Student: The target is an actinomycete protein annotated as "polyketide cyclase / dehydrase and lipid transport".

Target sequence: MITVDHVAGFPHAPGTVFAVLSDIAGYPAWQSDVLEARVEGPLREGAPVSQVRKVMGRRTELDLTVDDYVPGEQITLRTAPGARPGVTQKYAVRQSGDGCEVEFRLELDGVPRMAEHLVRAQLGKQVPLLFERLGALLEA

Starting nanobody, numbered sequentially along the chain: QLQLVESGGGLVQAGGSLRLSCTASGSYLVIGWFRQGPGKEREFVAYIIASNGRKYYADSVKGRFTISRDNAKNTLYLQMNSLKSEDTAVYYCAAVDADDVFYAVWGKGTRVTVSS

This is the structural model for those sequences.
């Protein structure tokens, strides 16, 4: 299993930033590897989510569920236990000065052992760039 | 679709050498060798990263086995020297598709038997 953590600060109110983090259908606007994303019904604990991501040039479809949802503070998107691939995406926001700090964790299961080092290195490079794009989106 | 075809297995005496080949039909991120001995789990042997050519070996084969490739033929090799009876296994070529990091493609395997 691969784990990638990232912390980014933003000069915006926590609620403003969390609104974007929890706008699942809007993910393609700032997550460059997401082609499509949607939530079925209202955003709430247990809500079904689907994402289509481009992973190394290939379309990958993920079926996830909203978990650990605290409006304005945190949201987790998680595949079912035993899913291939197993994916967990965790977002948390807290007040930091006049702005906020976002904590992000990505957990990936199902990456072949011979590819783990390569995938970890690439995600460690790509994840910070996604949060730079989030910052740019928030300034627009 | 990425496909892998192994060859070069056979019967060899302990202390001998054998070279395995694996021809790939397309692009990959990582390609390498695994093996499965009688009644054992499939285990890692060696792999090479396509982009930079870095090679990784299991401790049990380090110094005896050499992984290499011929990019013009899109072919992977495993040179196996100083073979031991413990090296008896079906050897599988495996690759991670350039387009799907979650998906490993496996060959059908080639049998290596090391006689004492």
């Amino acid at each position: 299993m691969i784990t990638v953590d990232h912390v980014a600060g933003f000069p915006h109110a926590p609620g403003t930033v969390f609104a974007v983090l929890s706008d699942i259908a809007g993910y393609p606007a700032w997550q460059s590897d997401v082609l499509e994303a949607r939530v079925e019904g209202p955003l709430r604990e247990g809500a079904p989510v689907s994402q289509v991501r481009k992973v190394m040039g290939r379309r990958t479809e993920l079926d996830l569920t909203v978990d650990d949802y605290v409006p304005g503070e945190q949201i987790t998107l998680r595949t079912a236990p035993g899913a291939r691939p197993g994916v967990t995406q965790k977002y948390a926001v807290r007040q930091s000065g006049d702005g906020c700090e976002v904590e992000f964790r990505l957990e990936l299961d199902g990456v072949p052992r011979m590819a783990e080092h390569l995938v970890r290195a690439q995600l460690g490079k790509q994840v910070p760039l996604l949060f730079e794009r989030l910052g740019a989106l928030l300034e627009a | 679709q990425l496909q892998l075809v192994e060859s070069g297995g056979g019967l060899v005496q302990a202390g001998g050498s054998l070279r395995l080949s694996c021809t790939a039909s397309g692009s990959y991120l990582v390609i390498g060798w695994f093996r499965q001995g009688p009644g054992k789990e499939r285990e890692f042997v060696a792999y090479i990263i396509a982009s930079n050519g870095r090679k990784y070996y299991a401790d049990s084969v380090k110094g005896r086995f050499t992984i290499s490739r011929d990019n013009a033929k899109n072919t992977l090799y495993l040179q196996m020297n100083s073979l031991k009876s413990e090296d008896t296994a079906v050897y599988y070529c495996a690759a991670v598709d350039a387009d799907d990091v979650f998906y490993a493609v496996w060959g059908k395997g080639t049998r290596v038997t090391v006689s004492s």

Tutor: Structures and outcomes alike are computed predictions, with nothing measured in a lab.

Student: What does F102Y do in the binder's CDR3 loop?

Tutor: Predicted affinity is lower. F102 nestles among target V55, P85, L108, G110 and V111, whereas the tyrosine design cannot be placed reliably. This largely nonpolar pocket may accommodate an added hydroxyl poorly.

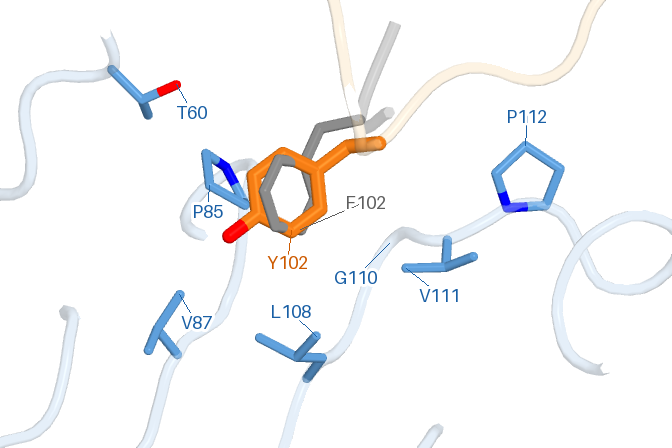
F102Y near target P85, L108 and V111, with the old side chain gray, the new one orange and target residues blue. Dashes in these pictures mark polar contacts in a single prediction; the discussion ignores those that don't recur across predictions.

Student: What about V30W+Y47W?

Tutor: This is expected to be a weaker binder. Binder V30 rests against target M114, which Y47 only grazes. With two tryptophans, no dependable arrangement emerges. Crowding is plausible, but neither mutation can be singled out.

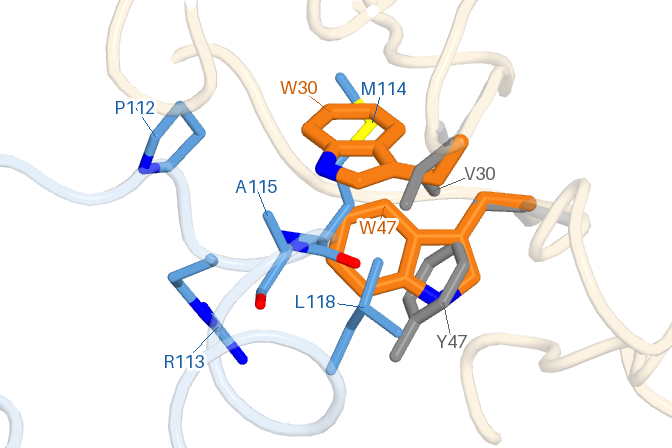
V30W+Y47W overlaid on the earlier pose, near target M114, A115 and L118.

Student: And A94L+F102V?

Tutor: Predicted binding is weaker, and the placement is uncertain. Binder A94 hardly reaches target M114. Valine probably underfills the pocket that holds F102, although the larger leucine at 94 could also contribute.

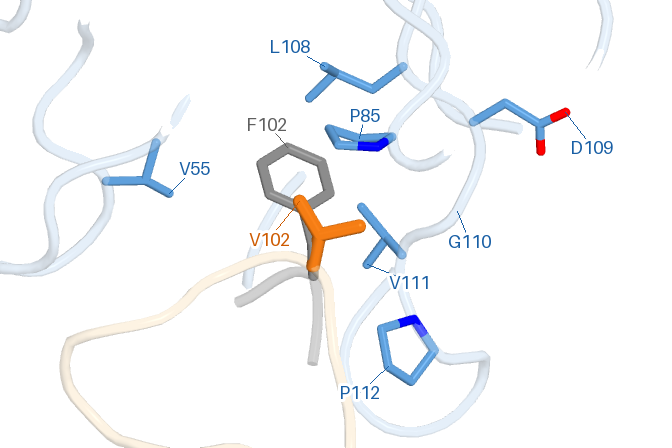
F102V overlaid on the earlier pose, near target V55, P85 and L108.

Student: How does V101I fare?

Tutor: Predicted affinity is about the same, so the starting design remains the running best. Isoleucine keeps valine's contact with target M56 and reaches target V55, while binder Y47 gains a hydrogen bond to target H117. However, binder F102 loses V55, so the changes may offset one another.

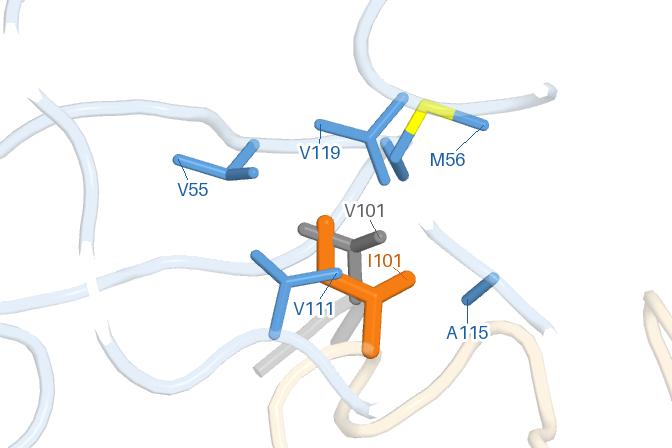
V101I beside target V55, M56 and V119.

Student: What happens with F102L?

Tutor: It is a poorer predicted binder, with no trustworthy bound structure. Leucine is hydrophobic too, which suggests that the pocket around target P85 and L108 favors the size and flat shape of a phenyl ring.

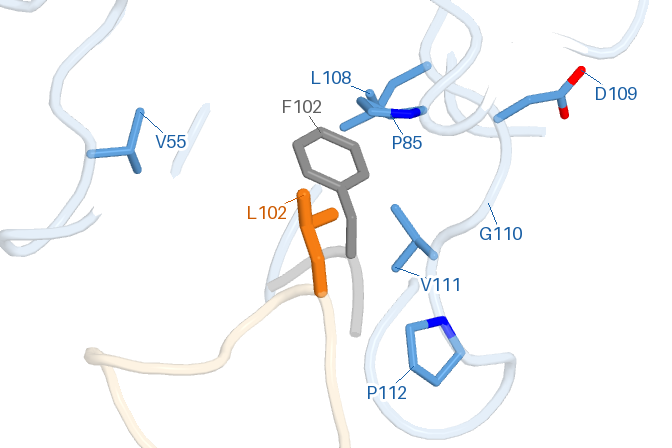
F102L among target V55, P85, L108 and V111.

Student: And A95Y+D99V?

Tutor: The pair is expected to reduce affinity. Binder A95 skims target M114, and D99 lies against target R58. The new contacts are unresolved, but either adding bulk at 95 or removing a negative charge beside arginine could be responsible.

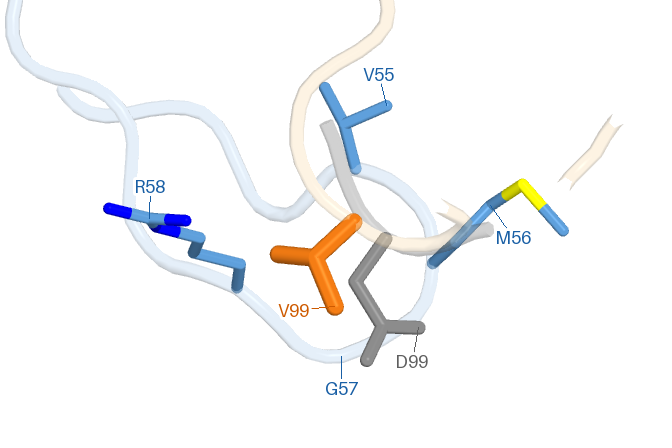
D99V near target M56, G57 and R58.

Student: What does V30T do?

Tutor: It is expected to enhance affinity and becomes the running best. Threonine preserves valine's contact with target M114 and adds a hydrogen bond to its backbone. Elsewhere, binder F44 meets target R113, and binder Y47 touches and hydrogen-bonds to target H117. A hydroxyl on a valine-sized side chain seems to seat the nanobody better against this helix.

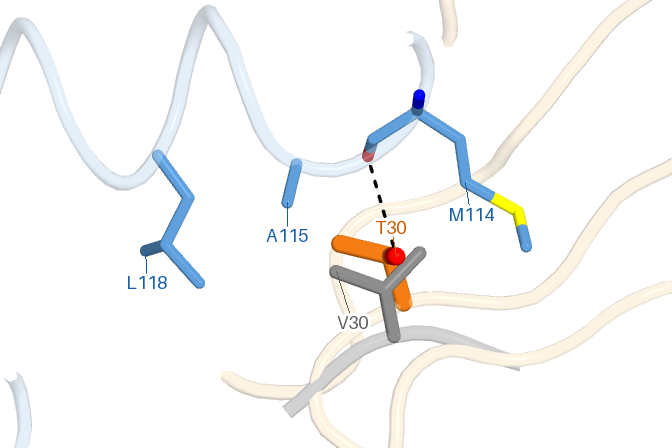
V30T beside target M114, A115 and L118.

Student: How about I49V+A104W?

Tutor: Predicted binding is far weaker. Binder I49 contacts target L118, and A104 contacts target P112, but the mutated design finds no convincing position. Shortening one side chain could leave a gap, while greatly enlarging the other could cause a clash.

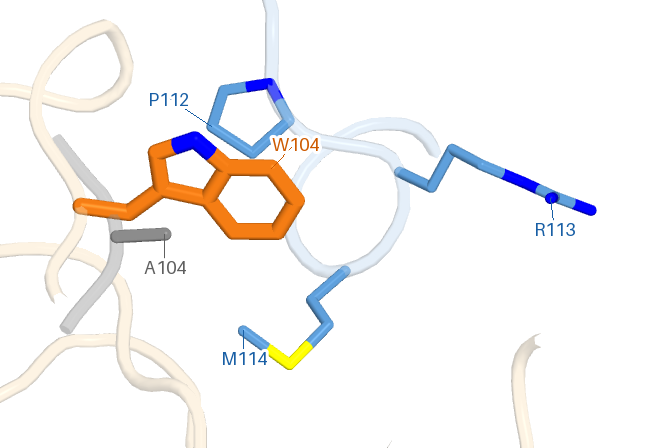
A104W near target P112, R113 and M114.

Student: And T30L?

Tutor: Predicted affinity is much lower, and the complex is poorly defined. Leucine lacks the hydroxyl that presumably bonds to the backbone of target M114, and its extra length may not fit against the helix.

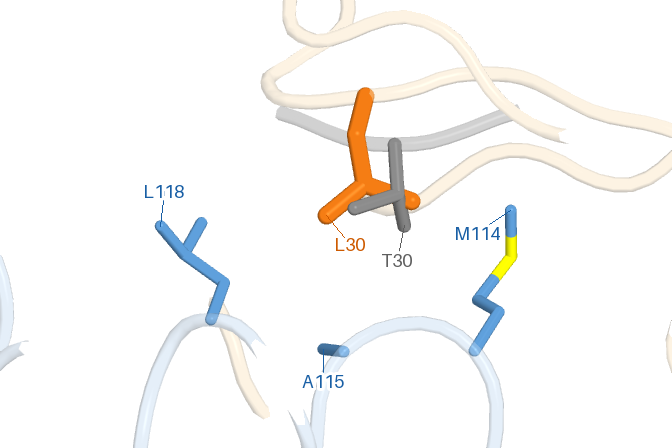
T30L beside target M114, A115 and L118.

Student: What comes of L29F?

Tutor: Predicted binding is essentially unchanged, and the mutation is not kept. Binder L29 only brushes target L118, whereas phenylalanine leans on both L118 and M56 of the target. Binder Y47 meanwhile loses its packing against target H117, perhaps cancelling the gain.

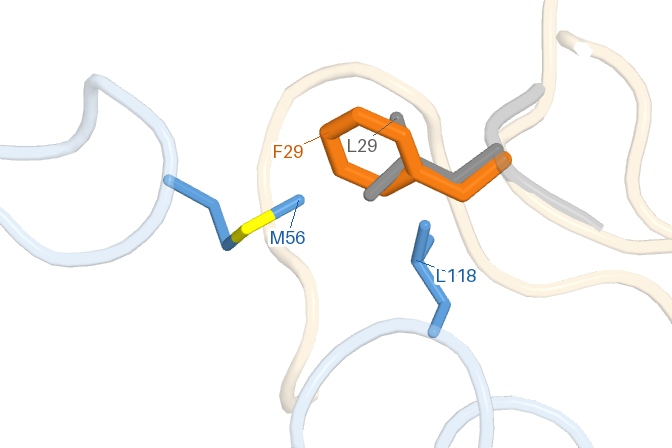
L29F with target M56 and L118.

Student: What about L29V+F102M?

Tutor: This is a far poorer predicted binder, without a reliable placement. Binder L29 has little contact to lose, so I suspect flexible methionine replaces the ring badly in the target's P85 and L108 pocket. The pair does not isolate that effect.

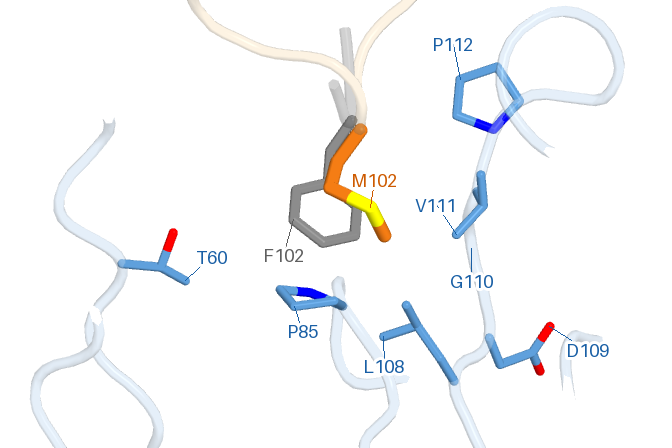
F102M among target P85, L108 and V111.

Student: And L29Y+Y47F?

Tutor: It is expected to be a much weaker binder. Binder Y47 touches target M114 and hydrogen-bonds to H117, a bond that phenylalanine's side chain cannot make. Tyrosine at 29 also brings bulk and polarity near target L118. With the new geometry uncertain, the cause stays open.

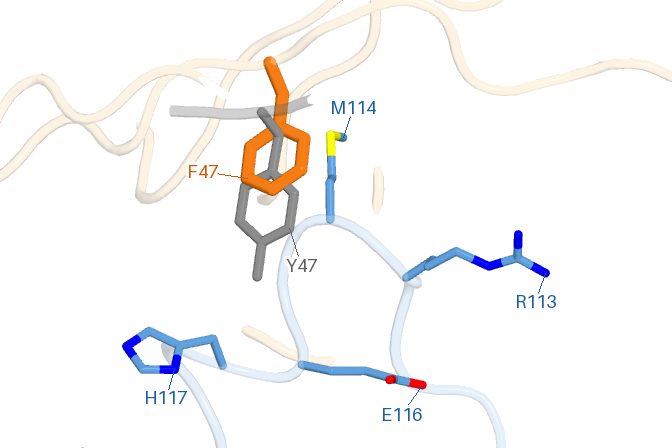
Y47F near target R113, M114 and H117.

Student: How does D100N+A104Q turn out?

Tutor: Predicted affinity is higher, and both mutations join T30 in the running best. Glutamine keeps alanine's contact with target P112 and extends to M114. Asparagine stays against target R58 but gives up aspartate's salt bridge, and binder Y47 loses packing against target H117. The longer reach at 104 may outweigh these losses, though neither mutation is assessed alone.

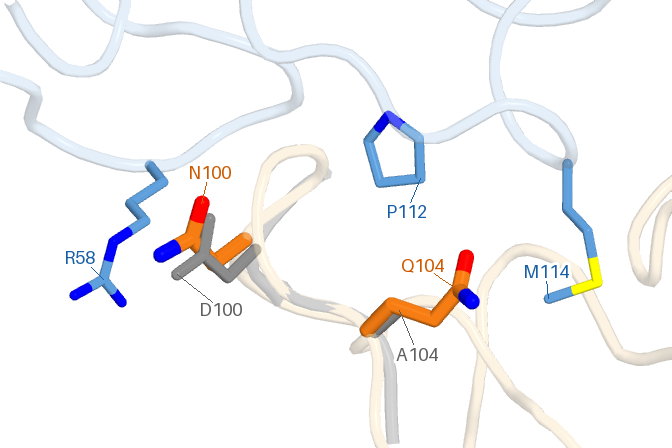
D100N+A104Q with target R58, P112 and M114.

Student: What does T30H do?

Tutor: It is expected to reduce affinity sharply, and no credible complex emerges. Histidine can form hydrogen bonds, but its ring is probably too large to reproduce threonine's fit against target M114 and its backbone.

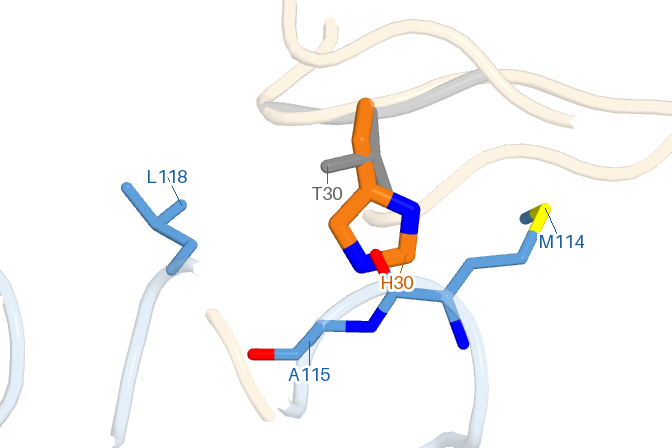
T30H overlaid on the earlier pose, near target M114, A115 and L118.

Student: And Y47F+Y56Q?

Tutor: Predicted affinity hardly moves, so the running best stands. Binder F47 still meets target M114 but lacks the hydrogen bond to H117, and Q56 largely loses tyrosine's contact with that histidine. Binder V101 gains target V119, possibly compensating. The hydroxyl at 47 thus looks dispensable here, casting suspicion on L29Y in the earlier pair, although the backgrounds differ.

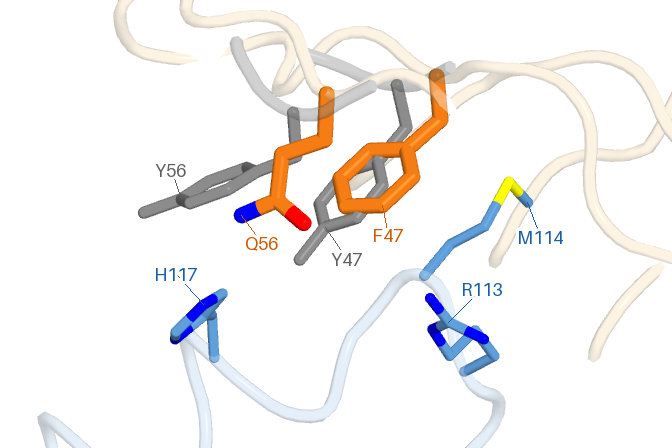
Y47F+Y56Q near target R113, M114 and H117.

Student: What about Y56F+Y103R?

Tutor: Predicted binding is stronger, making this the running best. Binder F56 lies against target H117 just as tyrosine does, and neither residue at binder position 103 touches the target consistently. The contacts do not explain the gain.

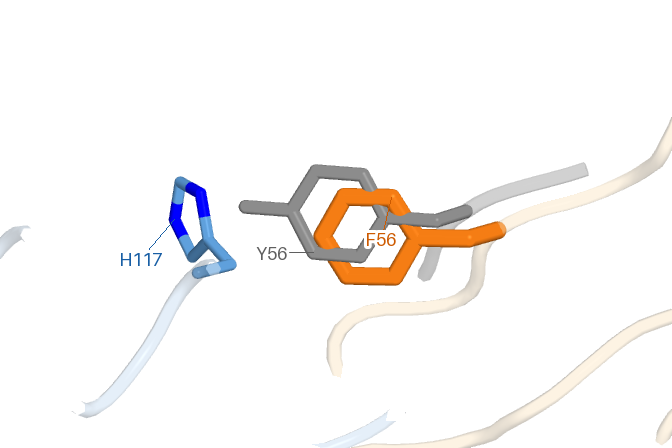
Y56F beside target H117.

Student: And F102Y+Q104M?

Tutor: This is a poorer predicted binder. Methionine retains glutamine's contacts with target P112 and M114. Tyrosine keeps target P85, G110 and V111 but loses V55 and L108, and a backbone hydrogen bond between binder D99 and target R58 disappears. Since F102Y alone also lowers predicted affinity, it is the likelier cause.

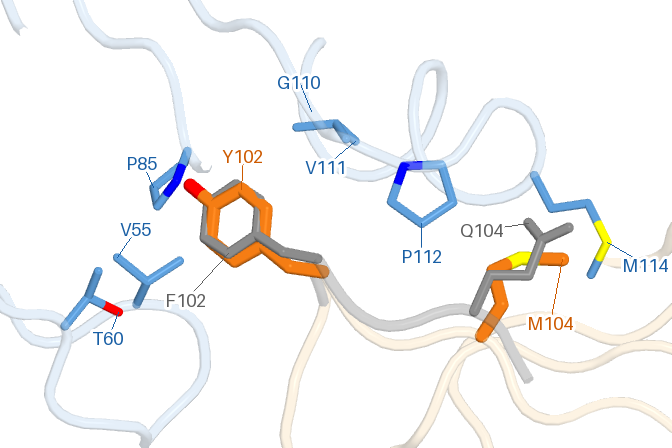
F102Y+Q104M near target V55, P85, P112 and M114.

Student: Which design is best overall?

Tutor: The one carrying V30T+Y56F+D100N+Y103R+A104Q. It is expected to be a far stronger binder than the start, and its interface is modelled with confidence.

Final sequence: QLQLVESGGGLVQAGGSLRLSCTASGSYLTIGWFRQGPGKEREFVAYIIASNGRKFYADSVKGRFTISRDNAKNTLYLQMNSLKSEDTAVYYCAAVDADNVFRQVWGKGTRVTVSS

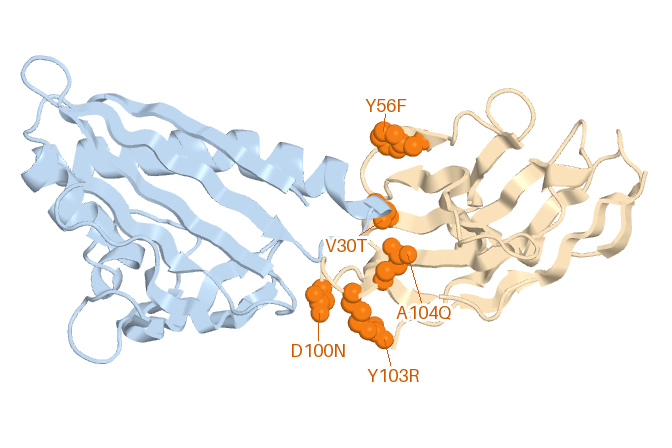
The whole final complex, with the target pale blue, the binder pale orange and side chains that differ from the start as orange spheres.

Student: What does this target want from a binder?

Tutor: The predictions favor phenylalanine at binder position 102, in the pocket formed by target V55, P85, L108, G110 and V111. They also favor small, hydroxyl-bearing threonine at 30, bonded to the backbone of target M114. Binder F34, Y47, V96 and Q104 surround that same methionine, with V96 and Q104 also covering target P112.

Along the helix, binder F44 meets target R113 and binder I49 meets target L118, while target H117 receives an aromatic contact from binder F56 and a hydrogen bond from binder R54. At binder position 101, valine or isoleucine suits target M56. Polar binder residues D99 and N100 sit by target R58, apparently without needing a salt bridge from 100.

The predictions argue against replacing F102, even with tyrosine or leucine, and against bulky residues at 30. Large aromatics at 95 or 104 also look risky, though that evidence comes only from paired mutations.